# Minibinder edits against a MaoC-like domain-containing protein

The target was a MaoC-like domain-containing protein from an unclassified member of the Parcubacteria group; the sequence used may represent a single domain. Its binding site was a largely helical, hydrophobic surface bordered by a strand.

Target sequence: MLRPGDGTSYTVRITKAIIDSFTLMVGDENPIHYDPNDAQTAHVRAKLGITDAGAPGTLVTAFISRPLQRFGGKNTIVLGELGVLRFVKSIQAGDELTIRCIVEESLSSWRYRVAVLFKNQKGEDVVQPTYAIIFVF

Starting minibinder, 68 residues: MKKRYLRAVKELAEIEPEDDEEYRDIVAAAFVGYLIGSEGLSDEDKAEIAKELEKAAKKMRKKLKKKR

Modelled complex:
């Protein structure tokens, strides 16, 4: 039984290999992800502070399930809803991304609202704090 | 469109993870990228690509075990 304040987390070191695996499968060919010398993206790199491989914002969605599943123990965790993802800072190779999940309230005996936070190695939000609704069976 | 994804899976299989944690994160990123990128493909094509992704993940895992 989950209680308000219960938390899990997962920290991933974002590498070029991780970014490449994602962009390869998405089919995202934007040079900001792989070519620091590309002239067409140089101004974006400067604005966002990207010196190596910049990650697409959506990459963060690959790492949500791990900390959510850690609430389950022997129970099955099903993600029922994920709140809006508003990307407020860029991520690049060399960054560490920490996903924190904190139970906010029990909605029923098997449904819970969970805060979901994405922070970089400086403690800054890279996604505006959001939520998930999880089912515990 | 399927040919592009099968080519991407071949490139994925050549990645050499440094350790178990990176391997898991690479595979997670690849599967989510596949889910996003494969929208519009038939269910049959999606299933075929997913099977090839699993094979690529196993190849990367075997490479990691041999390093150790």
């Amino acid at each position: 039984m989950l209680r308000p304040g219960d938390g899990t987390s997962y920290t991933v070191r974002i590498t070029k290999a991780i970014i490449d695996s994602f962009t390869l499968m998405v089919g995202d060919e934007n040079p900001i992800h792989y070519d620091p010398n590309d002239a067409q993206t140089a101004h974006v790199r400067a604005k966002l502070g990207i010196t190596d491989a910049g990650a697409p914002g959506t990459l963060v969605t690959a790492f949500i399930s791990r900390p959510l599943q850690r609430f389950g123990g022997k129970n099955t965790i099903v993600l029922g809803e994920l709140g809006v993802l508003r990307f407020v800072k860029s991520i690049q190779a060399g960054d560490e991304l920490t996903i924190r999940c904190i139970v906010e309230e029990s909605l029923s005996s098997w449904r819970y609202r969970v805060a979901v936070l994405f922070k970089n190695q400086k403690g800054e939000d890279v996604v505006q704090p959001t939520y998930a609704i999880i089912f515990v069976f | 469109m399927k040919k592009r994804y099968l080519r991407a899976v071949k490139e994925l299989a050549e990645i050499e993870p440094e350790d178990d944690e990176e391997y898991r994160d690479i595979v997670a990123a690849a599967f989510v990228g596949y889910l996003i990128g494969s929208e519009g493909l038939s269910d049959e094509d999606k299933a075929e690509i997913a099977k090839e992704l699993e094979k690529a993940a196993k190849k990367m895992r075997k490479k990691l075990k041999k390093k150790r």

Binder helix 1 lay against target Ser21, Leu24 and Met25. Binder helix 2 covered target Ile18, Phe22, Ala62 and Phe63, with its first turns near the more polar Tyr10, Thr15 and Arg66.

All structures and effects on binding were computed, not measured. Each mutant was compared with the parent sequence, meaning the best design up to that point.

## 1. R24D

R24D strengthened the modelled interaction and was carried forward. Binder Arg24, in helix 2, had placed a positive charge beside target Arg66, whereas Asp24 made a backbone hydrogen bond with that residue. Relief of charge repulsion was the likely benefit.

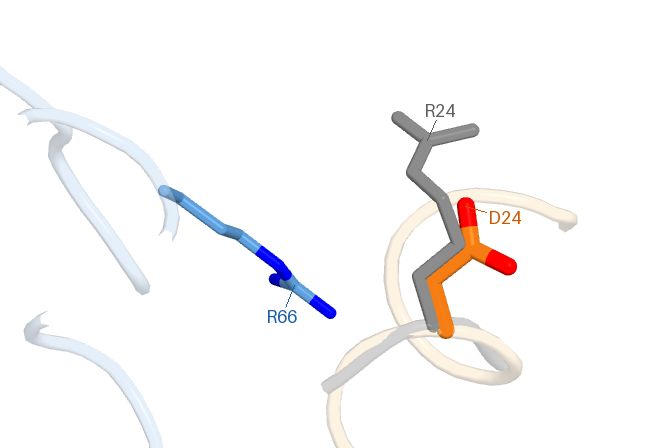
R24D beside target Arg66, with the old side chain gray, the new one orange and the target residue blue. These views use one predicted model apiece and draw its polar contacts as dashes; the text counts only contacts that most of the models share.

## 2. A8E+D25H

A8E+D25H came out far behind in the prediction. In the parent sequence, Ala8 of helix 1 rested on target Leu24. Binder Asp25 hydrogen-bonded to target Tyr10, formed a salt bridge with Arg66 and nestled against Val12, Ile18 and Phe63. The mutant could not be placed reliably. Histidine may have fitted that pocket poorly, or glutamate may have been unwelcome beside a leucine.

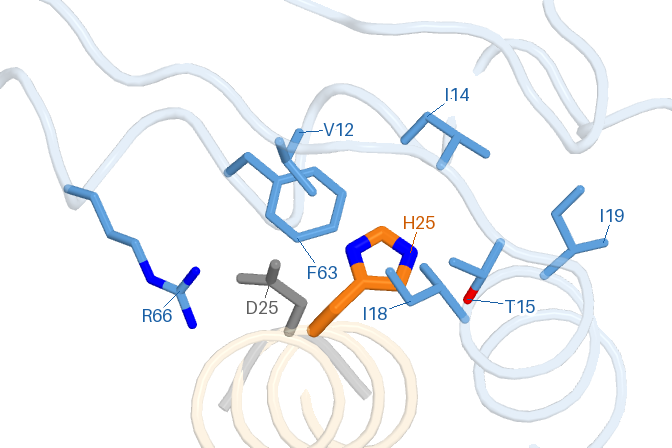
D25H overlaid on the parent's pose, with target residues including Val12, Ile18, Phe63 and Arg66.

## 3. A8V+E21R+D25E+A30V

The calculation strongly disfavored A8V+E21R+D25E+A30V and gave no dependable binding arrangement. Binder Glu21 had only grazed target Tyr10 and Thr11, while binder Ala8 and Ala30 had sat against target Leu24 and Ser21, respectively. Glutamate kept the charge at position 25 but added length, and both valines added bulk, so crowding was plausible at several places.

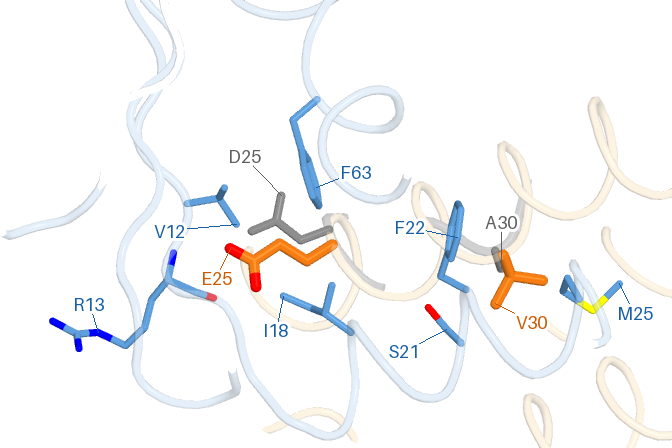
D25E+A30V superimposed on the parent's pose, near target Val12, Ile18, Ser21, Met25 and Phe63.

## 4. E22D+A29F

E22D+A29F was expected to hurt binding severely, and the binder's position became uncertain. Binder Glu22 had hydrogen-bonded to target Thr15 and touched Ile18, while binder Ala29 had faced target Phe22. The shorter aspartate might not have reached Thr15, and an aromatic ring might have wedged helix 2 away from the target.

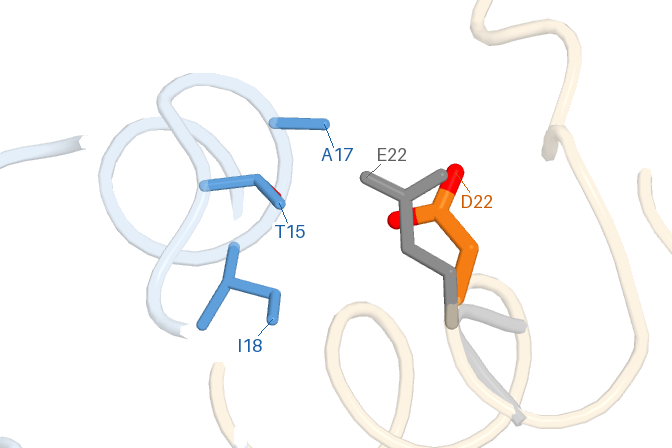
E22D laid onto the parent's pose, beside target Thr15, Ala17 and Ile18.

## 5. D24W+V32I

With D24W+V32I, the modelled interaction became much weaker. Binder Asp24 had bonded to target Arg66 through the backbone, and binder Val32 had contacted target Phe22 and Ala62. No trustworthy complex emerged. Trading an acid for a bulky ring near the arginine, or enlarging position 32, could have been responsible.

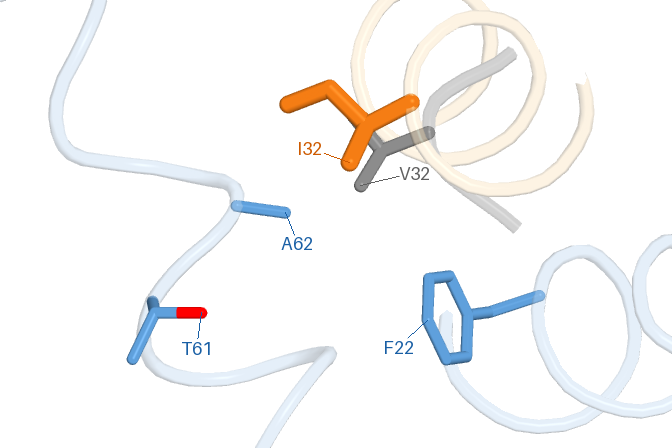
V32I with target Phe22, Thr61 and Ala62.

## 6. D25Y+A29V

D25Y+A29V was predicted to be very harmful, leaving the mutant without a credible placement. Tyrosine could not reproduce the salt bridge from binder Asp25 to target Arg66. Valine added a branched side chain, less suited to helices than alanine, opposite target Phe22. Either edit may have overfilled this face of helix 2.

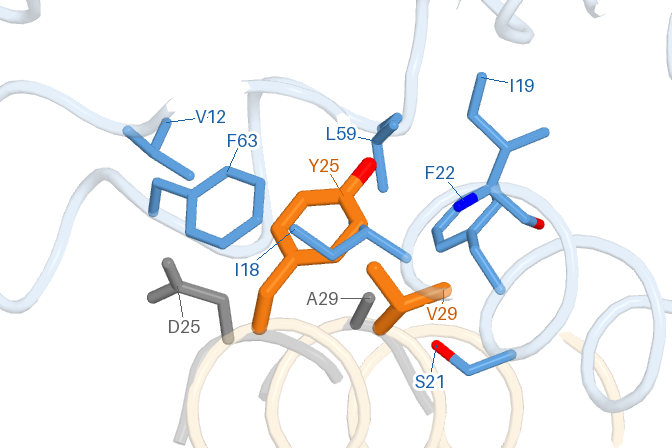
D25Y+A29V overlaid on the parent's pose, among target Val12, Ile18, Phe22, Leu59 and Phe63.

## 7. Y34F+I36F

Y34F+I36F was predicted to be harmless, but offered no gain and was not kept. Binder Phe34 met target Met25 as tyrosine had, suggesting that the hydroxyl was dispensable. Binder Phe36 retained target Phe22 and exchanged Val26 for Thr58. Elsewhere, binder Asp24 lost its backbone bond with target Arg66. This end of helix 2 appeared tolerant, although opposing effects could have cancelled.

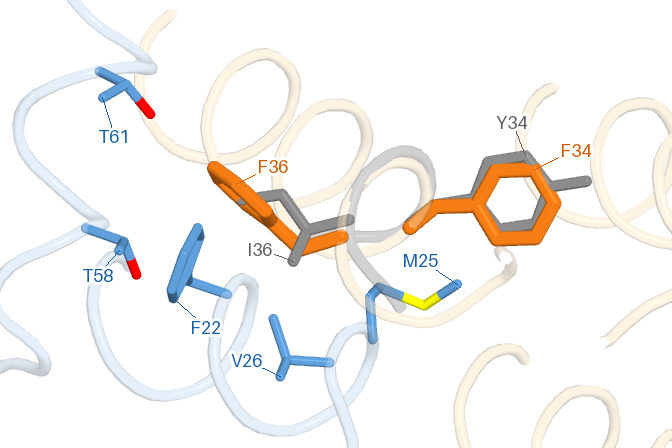
Y34F+I36F with target Phe22, Met25, Val26, Thr58 and Thr61.

## 8. R4F

R4F fell far behind the parent sequence in the prediction. Binder Arg4, in helix 1, had hydrogen-bonded to the backbone of target Leu24; phenylalanine instead leaned on target Gly27. Its ring cannot donate such a bond, so this single edit suggested that arginine provided an important polar anchor.

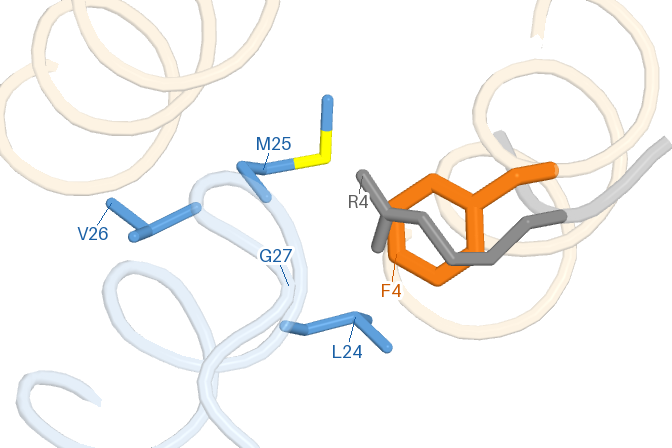
R4F beside target Leu24, Met25, Val26 and Gly27.

## 9. E11K+L12I+D25N+V32A

The calculation favored E11K+L12I+D25N+V32A, which became the parent sequence. In binder helix 1, Lys11 kept the contact with target Leu24, and Ile12 reached target Leu24 and Met25 in addition to Ser21. Binder Asn25 replaced the salt bridge to target Arg66 with a hydrogen bond, preserving the Tyr10 bond and the surrounding packing. Binder Ala32 still met target Phe22 and Ala62.

Binder Ala29 also gained target Ile18, while binder Ile15 lost target Ser21. No single edit could be credited, but position 25 evidently did not require a charge: asparagine has nearly the shape of aspartate.

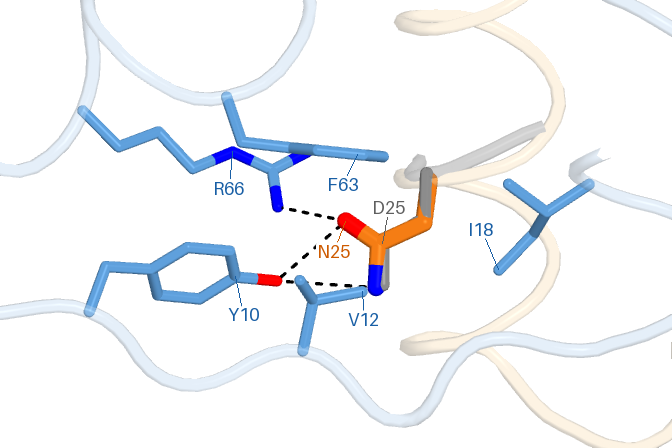
D25N among target Tyr10, Val12, Ile18, Phe63 and Arg66.

## 10. I26L

I26L weakened the modelled interaction. Binder Ile26, in helix 2, had lain against target Ala17 and Ile18. Leucine kept Ala17 and the backbone hydrogen bond with target Ser21, but its packing shifted from Ile18 to Ser21. Moving the side chain's branch point probably sacrificed a useful hydrophobic contact.

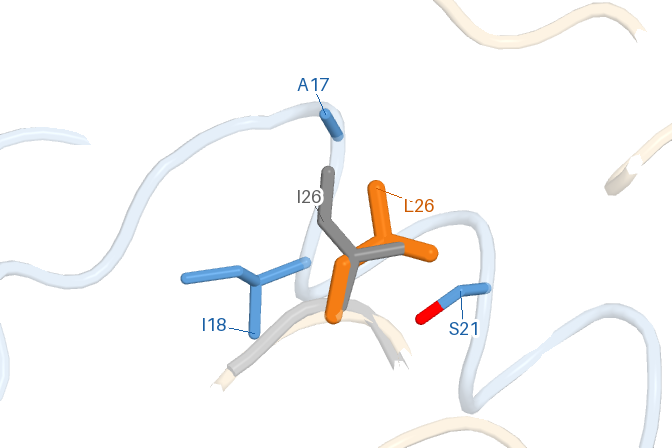
I26L with target Ala17, Ile18 and Ser21.

## 11. Y5L+G37A

Y5L+G37A came out ahead in the prediction, and both edits were retained. Binder Leu5 settled against target Met25, which Tyr5 had only brushed in the parent sequence. Binder Ala37, like glycine, scarcely reached target Met25 and Val26. Binder Ala8 gained target Met25 and binder Ile15 regained Ser21, while binder Ala29 and Leu53 lost target Phe22 and Met25, respectively. A closer fit of helix 1, or stabilization of helix 2 by alanine, could have explained the gain.

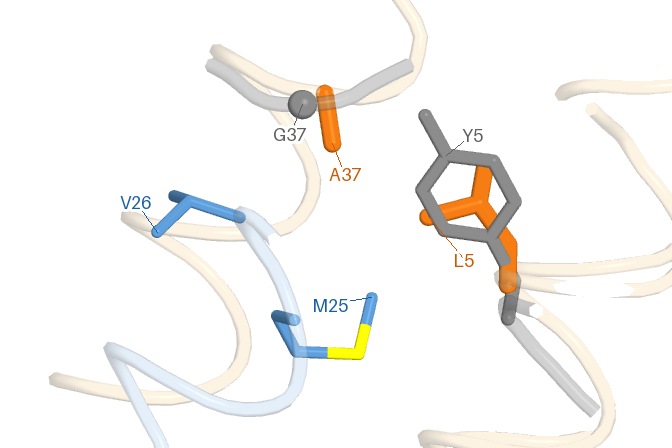
Y5L+G37A beside target Met25 and Val26.

## 12. K11R+I36T

K11R+I36T left the modelled interaction about the same and was not adopted. Binder Arg11 rested on target Leu24 as lysine had. Binder Ile36 had contacted target Phe22 and Val26, whereas threonine merely skimmed Val26, suggesting that this packing contributed little.

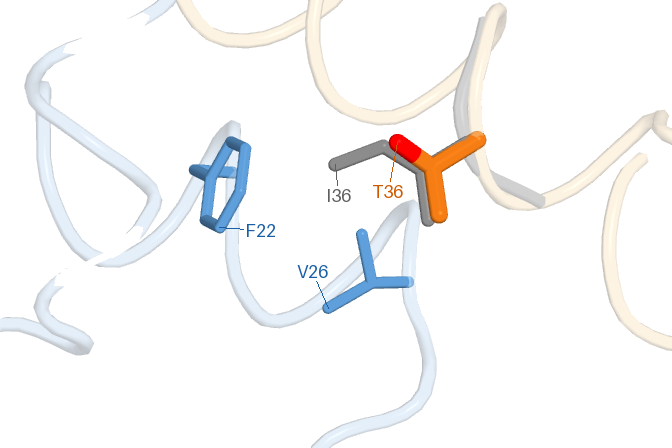
I36T with target Phe22 and Val26.

## 13. I26K+A32V

I26K+A32V was heavily disfavored by the calculation, with no reliable arrangement of the complex. Lysine put a charge where binder Ile26 had covered target Ala17 and Ile18. Valine had already been accommodated beside target Phe22 and Ala62 in earlier designs, making lysine the likelier cause, though it was not tested alone.

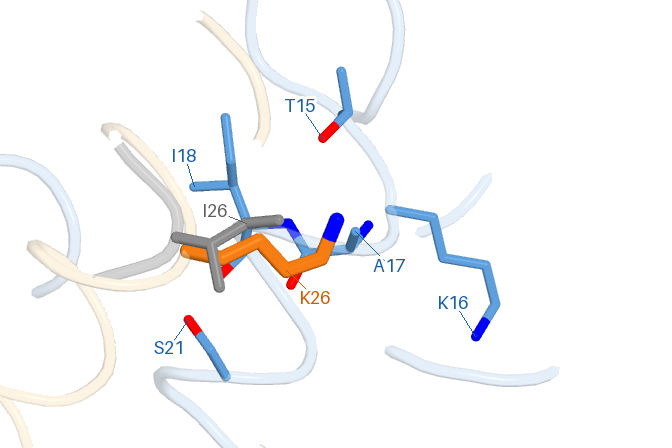
I26K superimposed on the parent's pose, near target Lys16, Ala17, Ile18 and Ser21.

## 14. A29P

A29P made the modelled interaction far weaker. Binder Ala29 had touched target Ile18 from the middle of helix 2, and the mutant's contacts could not be established. Proline lacks the backbone amide hydrogen needed within a helix, so it probably distorted the main binding surface.

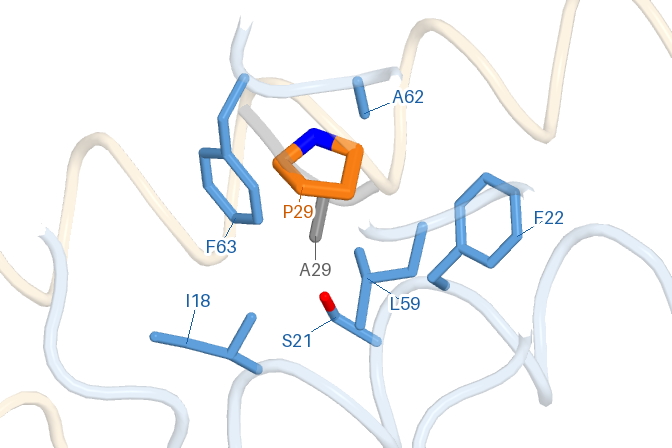
A29P among target Ile18, Ser21, Phe22, Leu59, Ala62 and Phe63.

## 15. I26V+A28G+A30M+A32E

I26V+A28G+A30M+A32E was expected to hurt binding. Binder Val26 preserved the isoleucine's contacts, and Gly28 remained marginal to the interface. Binder Met30 turned alanine's glancing contacts into packing with target Met25 and a backbone bond with Ser21. Binder Glu32 kept target Ala62 and hydrogen-bonded to Ser65, but lost Phe22.

Binder Asp24 gained a salt bridge to target Arg66, and binder Ile15 and Ala29 picked up target Ala17 and Phe22, respectively. However, binder Leu5 and Ala8 both lost target Met25, and Ala8 also lost Leu24. Those helix 1 losses, or glycine's flexibility, may have outweighed the gains.

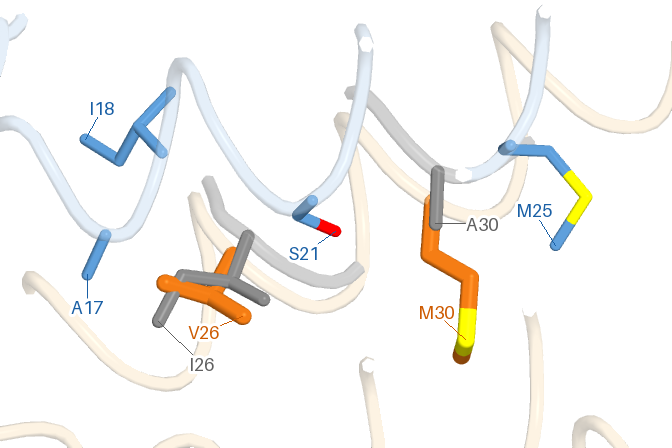
I26V+A30M with target Ala17, Ile18, Ser21 and Met25.

## 16. N25Q+A29R+A32N+G33F

N25Q+A29R+A32N+G33F was predicted to be highly harmful and yielded no convincing complex. Binder Asn25 had bonded to target Tyr10 and Arg66, the two alanines had fitted against target Ile18, Phe22 and Ala62, and binder Gly33 had lightly touched target Phe22, Met25 and Val26. Every edit enlarged a residue on this face, so crowding was the likely problem.

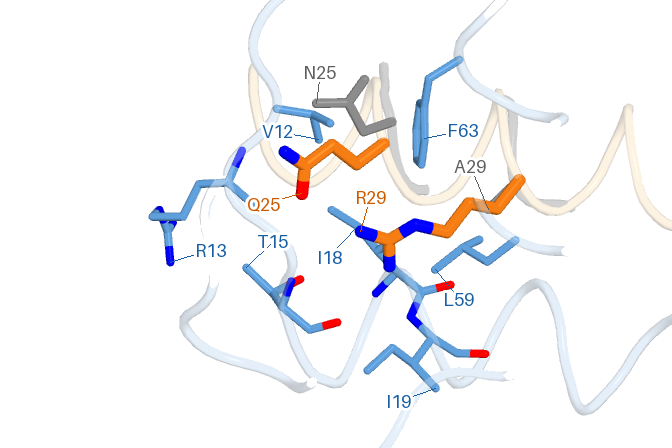
N25Q+A29R laid onto the parent's pose, near target Val12, Ile18, Leu59 and Phe63.

## Final design and target preferences

The overall best design was mutant 11, which carried Y5L+E11K+L12I+R24D+D25N+V32A+G37A and came out far ahead of the starting design in the prediction.

Final sequence: MKKRLLRAVKKIAEIEPEDDEEYDNIVAAAFAGYLIASEGLSDEDKAEIAKELEKAAKKMRKKLKKKR

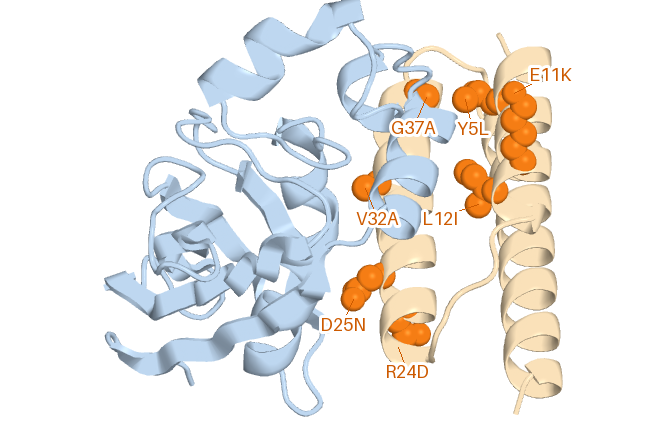
The final complex, with the target pale blue, the binder pale orange and side chains changed from the start as orange spheres.

On binder helix 1, the predictions favored Arg4, which in the final design hydrogen-bonded to the backbone of target Leu24 and Met25. Aliphatic side chains at binder positions 5, 8, 9 and 12 covered the same patch.

On helix 2, they favored aspartate over arginine at position 24, near target Arg66, and a short hydrogen-bonding residue, asparagine or aspartate, at 25, between target Tyr10 and Arg66. Isoleucine suited position 26, against target Ala17 and Ile18. The best design also kept binder Glu22 by target Thr15 and had small residues at 29, 32 and 33. Binder positions 11, 34 and 36 appeared more permissive.

The predictions argued most directly against phenylalanine at binder position 4, leucine at 26 and proline at 29. Every mutant that enlarged position 25 or 29 also fell far behind, usually alongside other edits, so the calculation appeared to favor a compact, unbroken helical face against target Ile18 and Phe22.